Target, peptide-methionine (R)-S-oxide reductase: MNTKKLTPEQHHILEEKGTEPPFSGTLLHNTKKGTYRCAACGNEIFSSDTKFDSDCGWPSFSDAKKGSIKLSEDNSLGIKRIEVTCTHCGGHLGHLFDDGPKPTGKRYCINSLAMEFKEKK

Starting antibody Fv: VH: EVQLVQSGAEVKKPGASVKVSCKASGYTFTDYTIHWVRQAPGQGLEWIGGINPYDGGTIYRRKFQGRVTMTADTSTSTVYMELSSLRSEDTAVYYCARLGVPGLDYWGQGTLVTVSS VL: DVQVTQSPSSLSASVGDRVTITCRSSQSLLNTPAPRLLSWYLHKPGKAPQLLIYEISRRASGVPDRFSGSGSGTDFTLTISSLQPEDFATYYCMQISKVPFTFGQGTKVEIK

The site centred on a target loop running from G18 to T26, where P21, P22 and F23 offered a nonpolar surface. It also took in the polar helix residues E9, H12 and E16, the loop residues H29, W58, L77 and I79, and R81 on a strand. Binder residues carry the prefix H: or L: for the heavy or light chain, while target residues have none. Numbering is sequential along each chain.

All structures and binding changes described here came from computer predictions, and none was measured. Each step made one or more swaps in the template, meaning the best design up to that point, and was compared with it.

## Step 1: H:R98→T

In simulations of the complex, the H:R98→T variant was predicted to bind less favorably than the template. The arginine, at the base of CDR-H3, had formed a salt bridge with E9. Threonine is short and neutral, so losing that charge pair was a plausible cause, although the variant could not be placed reliably on the target. The swap was dropped.

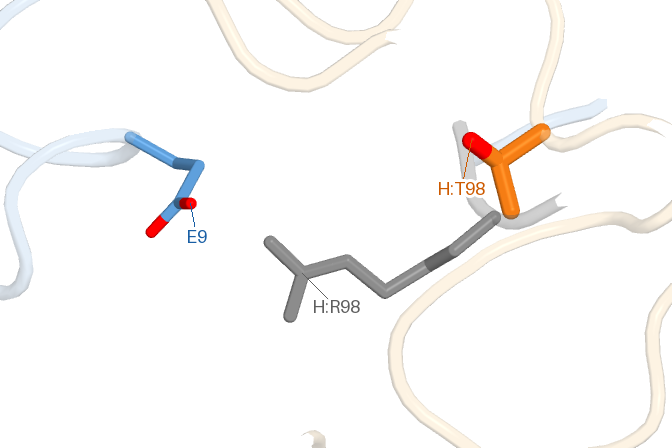
H:R98→T beside E9, with the old side chain in gray, the new one in orange and the target in blue. The close-ups each come from a single predicted structure, whose polar contacts are dashed; the text goes by what most predictions agree on, which may be fewer bonds.

## Step 2: H:D31→T

H:D31→T in CDR-H1 had a neutral influence on predicted binding. Aspartate and threonine both only grazed T26, which suggested that the negative charge mattered little at this edge of the interface. The template kept its aspartate.

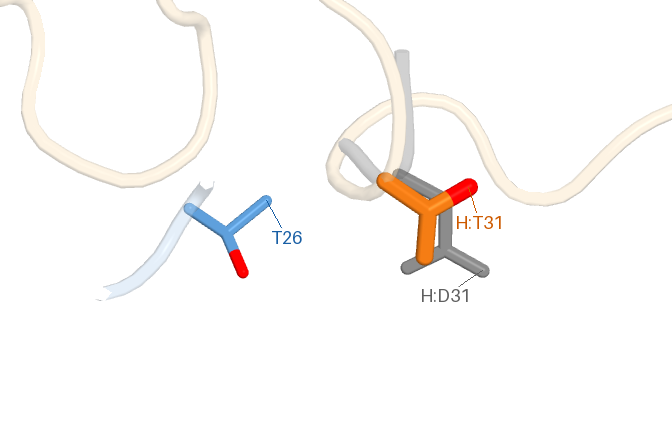
H:D31→T beside target residue T26.

## Step 3: H:R98→K

With H:R98→K, the binder's engagement with the target was predicted to be impaired. Lysine retained the positive charge that had paired with E9, but no dependable model of the complex emerged. Taken with step 1, this suggested that charge alone was insufficient and that arginine's reach or its broad guanidinium group mattered. Arginine stayed.

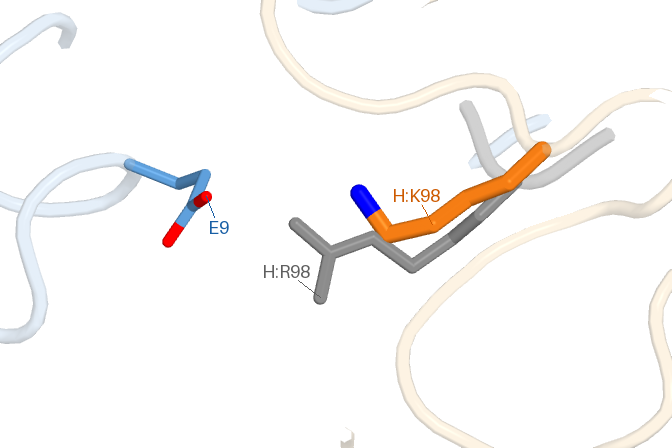
H:R98→K beside target residue E9.

## Step 4: H:Y54→D

The computed affinity with H:Y54→D trailed that of the template. The CDR-H2 tyrosine had rested against T26, and aspartate would replace that wide ring with a small charged group that is costly to shield from water. This explanation remained tentative because the variant's binding geometry was uncertain. The swap was not kept.

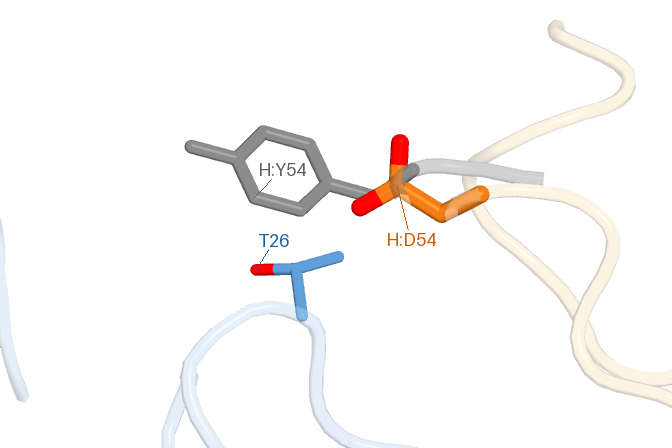
H:Y54→D beside target residue T26.

## Step 5: H:Y54→Q and L:P35→F

After H:Y54→Q and L:P35→F, the binder was expected to hold the target more loosely than the template did. The tyrosine had lain against T26, and the CDR-L1 proline against L77 and R81. The new contacts could not be established with confidence. Glutamine removed an aromatic surface, while phenylalanine added bulk and released proline's restraint on the backbone. Either could have been responsible, and both were dropped.

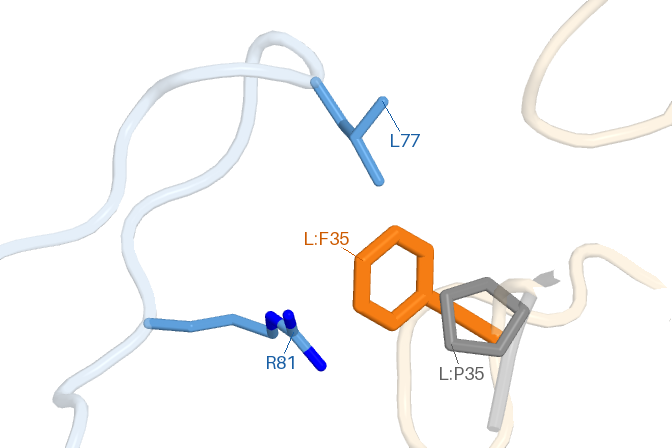
L:P35→F with target residues L77 and R81.

## Step 6: H:G57→A

As far as predicted binding went, H:G57→A was beneficial. The CDR-H2 glycine had made no consistent contact with the target, whereas alanine brushed H29. So light a touch hardly explained the gain, and the methyl group may also have helped by limiting the loop's flexibility. This variant became the template.

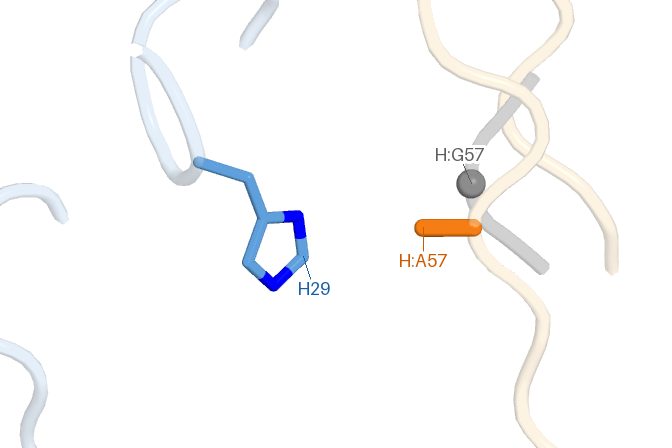
H:G57→A beside target residue H29.

## Step 7: H:L99→I and L:R58→K

In simulations, the variant with H:L99→I and L:R58→K was predicted to bind about as favorably as the template. In CDR-H3, isoleucine sat against P21 as leucine had. In CDR-L2, lysine kept arginine's contact with H12 but lost its salt bridge to E16. That bridge may have contributed little, though the two swaps could also have offset each other. Neither was carried forward.

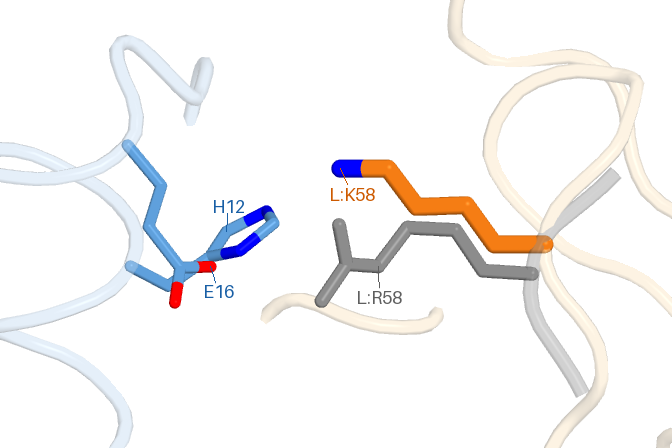
L:R58→K with target residues H12 and E16.

## Step 8: H:N52→L

H:N52→L in CDR-H2 strongly favored modelled binding. Asparagine had made a hydrogen bond to the backbone of G25, while leucine made only glancing contact with S24, G25 and T26. These contacts did not account for so large a gain. One possibility was that the hydrogen bond had poorly repaid the cost of stripping water from the amide, so that a nonpolar side chain suited the space better. The swap joined H:G57→A in the template.

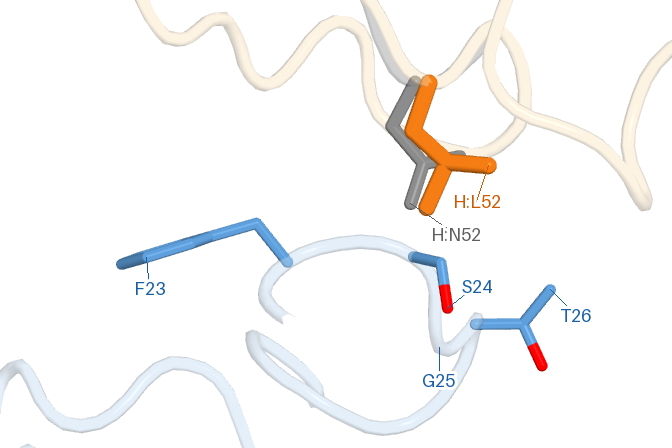
H:N52→L with target residues F23, S24, G25 and T26.

## Step 9: L:V99→H

When the binder took on L:V99→H, its predicted engagement with the target weakened. The CDR-L3 valine had nestled against F23, which histidine only skimmed. Elsewhere, the backbone hydrogen bond from L:P33 to R81 disappeared. A compact aliphatic group probably fitted the phenyl ring better than the larger, more polar imidazole did. Valine was retained.

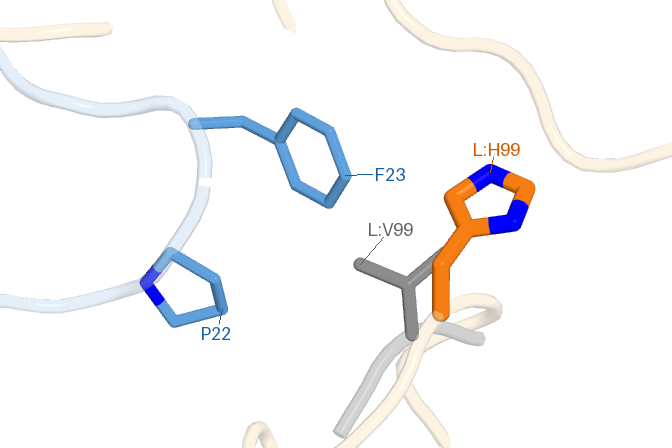
L:V99→H with target residues P22 and F23.

## Step 10: H:L99→N

The computed affinity with H:L99→N fell far below that of the template. Asparagine still lay against P21, as leucine had, so the mere presence of a contact did not explain the drop. The likelier cause was chemical, since a proline ring offers a hydrocarbon surface that cannot satisfy an amide's hydrogen bonds. This reading also fitted the tolerance of isoleucine in the paired swap of step 7. Leucine stayed.

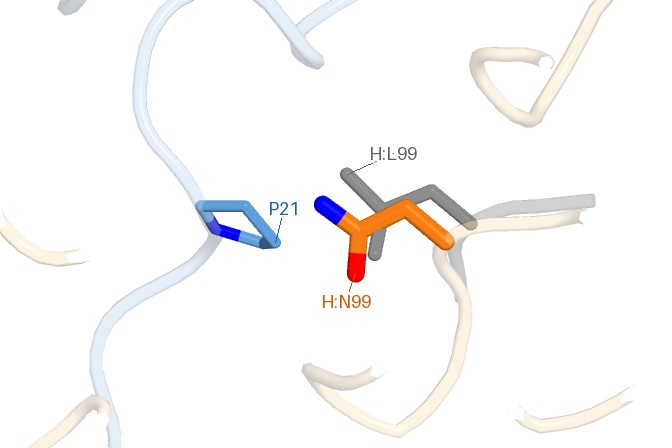
H:L99→N beside target residue P21.

## Step 11: H:D31→E and L:L37→N

After H:D31→E and L:L37→N, the modelled binder held on more loosely than the template. H:D31 had been in faint contact with S24 and T26, and glutamate brushed only T26. In CDR-L1, both leucine and asparagine lightly touched the stretch from T19 to P22. The backbone hydrogen bond from L:P33 to R81 was again lost.

Placing an amide near the target's prolines may have been unfavorable, as in step 10, but neither swap was tested alone. Both were dropped.

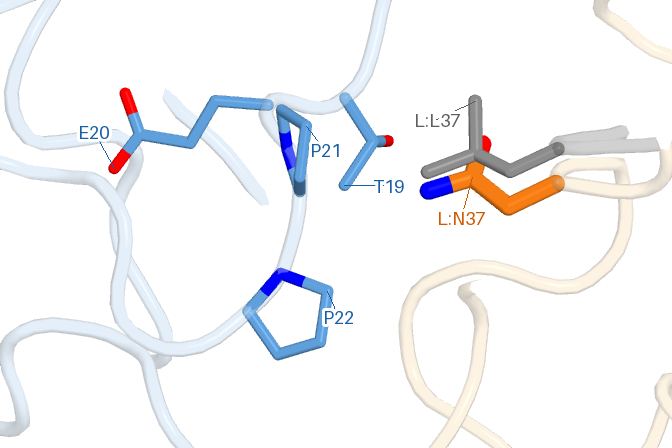
L:L37→N with target residues T19, E20, P21 and P22.

## Step 12: H:G100→S and H:P102→Y

For predicted binding, the combination of H:G100→S and H:P102→Y was beneficial. Serine, like glycine before it, only grazed E9 and P21. Tyrosine pressed against E9, which proline had scarcely reached, and the intervening H:V101 gained a contact with E20. The pair may have reshaped CDR-H3 to lie more closely along the target, though their separate contributions were unknown. Both entered the template.

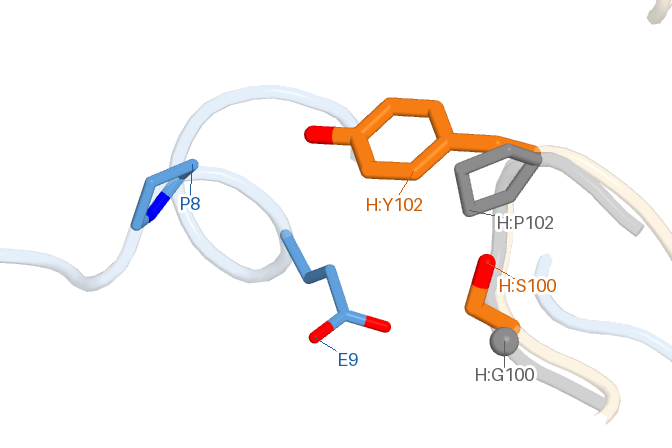
H:P102→Y and H:G100→S with target residues P8 and E9.

## Step 13: L:R36→K

In simulations of the complex, the L:R36→K variant was predicted to bind about as well as the template. Both side chains leaned on L77 from CDR-L1. Arginine and lysine each have a long hydrocarbon stem, which could serve equally well against a leucine. The template was unchanged.

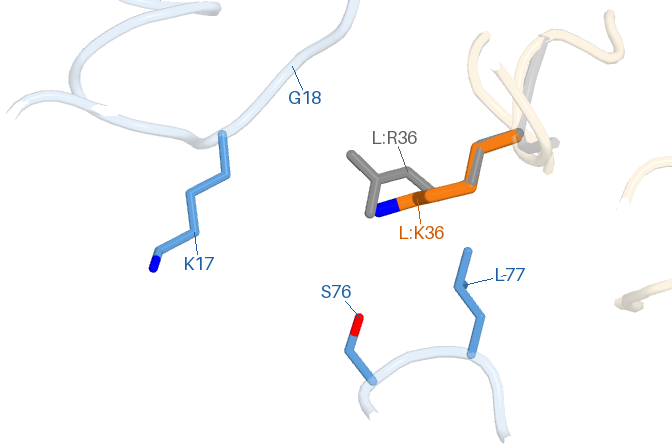
L:R36→K with target residues K17, G18, S76 and L77.

## Step 14: H:I59→L and L:F101→M

Together, H:I59→L and L:F101→M had a neutral influence on computed binding. In CDR-H2, leucine preserved isoleucine's contact with F23. In CDR-L3, methionine met P22 more lightly than phenylalanine had. Both positions remained hydrophobic, which may have been enough, although opposing effects could not be excluded. Neither swap was adopted.

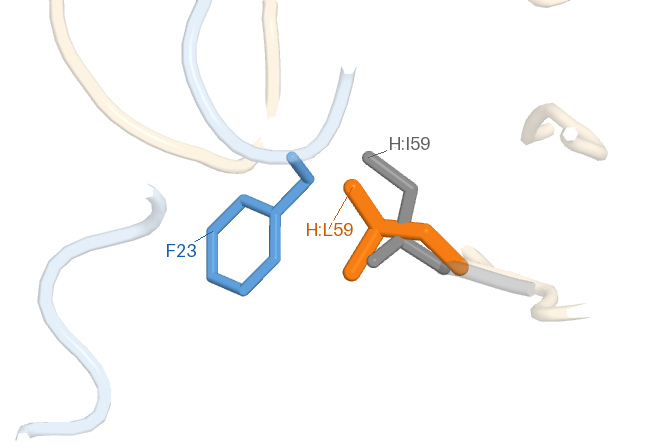
H:I59→L beside target residue F23.

## Step 15: L:R36→L

With L:R36→L, engagement with the target was predicted to be preserved. Leucine rested against L77 just as arginine had. Together with the lysine result, this suggested that the position supplied nonpolar contact and did not need a positive charge. The template kept its arginine.

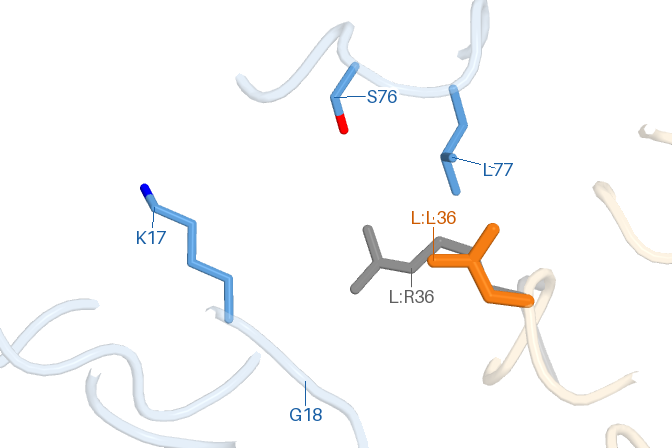
L:R36→L with target residues K17, G18, S76 and L77.

## The final design

The best design overall was the template from step 12: VH: EVQLVQSGAEVKKPGASVKVSCKASGYTFTDYTIHWVRQAPGQGLEWIGGILPYDGATIYRRKFQGRVTMTADTSTSTVYMELSSLRSEDTAVYYCARLSVYGLDYWGQGTLVTVSS VL: DVQVTQSPSSLSASVGDRVTITCRSSQSLLNTPAPRLLSWYLHKPGKAPQLLIYEISRRASGVPDRFSGSGSGTDFTLTISSLQPEDFATYYCMQISKVPFTFGQGTKVEIK

It carried H:N52→L, H:G57→A, H:G100→S and H:P102→Y, with the light chain unchanged. It was predicted to bind far better than the starting design, and its interface was modelled with confidence.

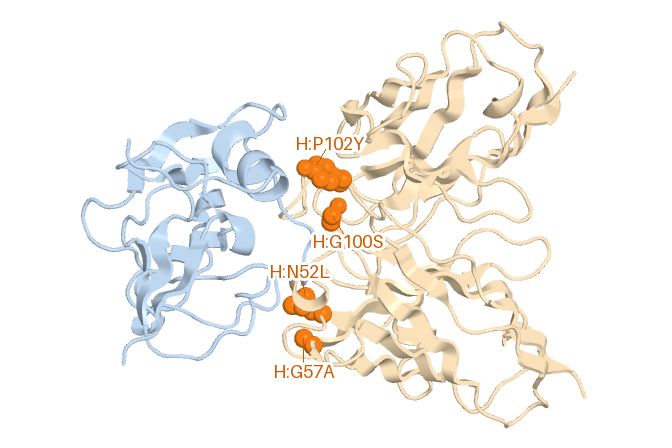
The whole final complex, with the target in pale blue, the binder in pale orange and the side chains that differ from the start as orange spheres.

## What the target wanted from a binder

The predictions favored nonpolar side chains over the central loop, with H:L99 and L:I96 on P21, L:F101 on P22, and H:I59 and L:V99 on F23. Further along, H:T33 met S24, and tyrosine was the preferred residue tried at H:54, against T26. Nearby, leucine at H:52 was strongly favored over asparagine, and alanine at H:57 was favored over glycine. CDR-L1 added largely nonpolar contact, with L:P33 and L:A34 on W58 and with L:L30, L:P35 and L:R36 on L77. Arginine, lysine and leucine served about equally at L:36.

At the helix, the favored design combined packing with polar bonds. H:Y32 hydrogen-bonded to E9, which also met H:V101 and H:Y102, the latter favored in combination with H:S100. L:E55 hydrogen-bonded to H12, and L:R58 formed a possibly dispensable salt bridge with E16. Arginine was preferred at H:98 when tested, although its bridge to E9 was not among the final design's contacts.

The predictions argued most strongly against asparagine at H:99, and also against histidine at L:99, aspartate at H:54, and threonine or lysine at H:98. L:P35→F and L:L37→N warranted caution, but each was tried only in a pair. Overall, the predictions favored keeping the surface over P21, P22 and F23 hydrophobic, with polar partners facing the helix.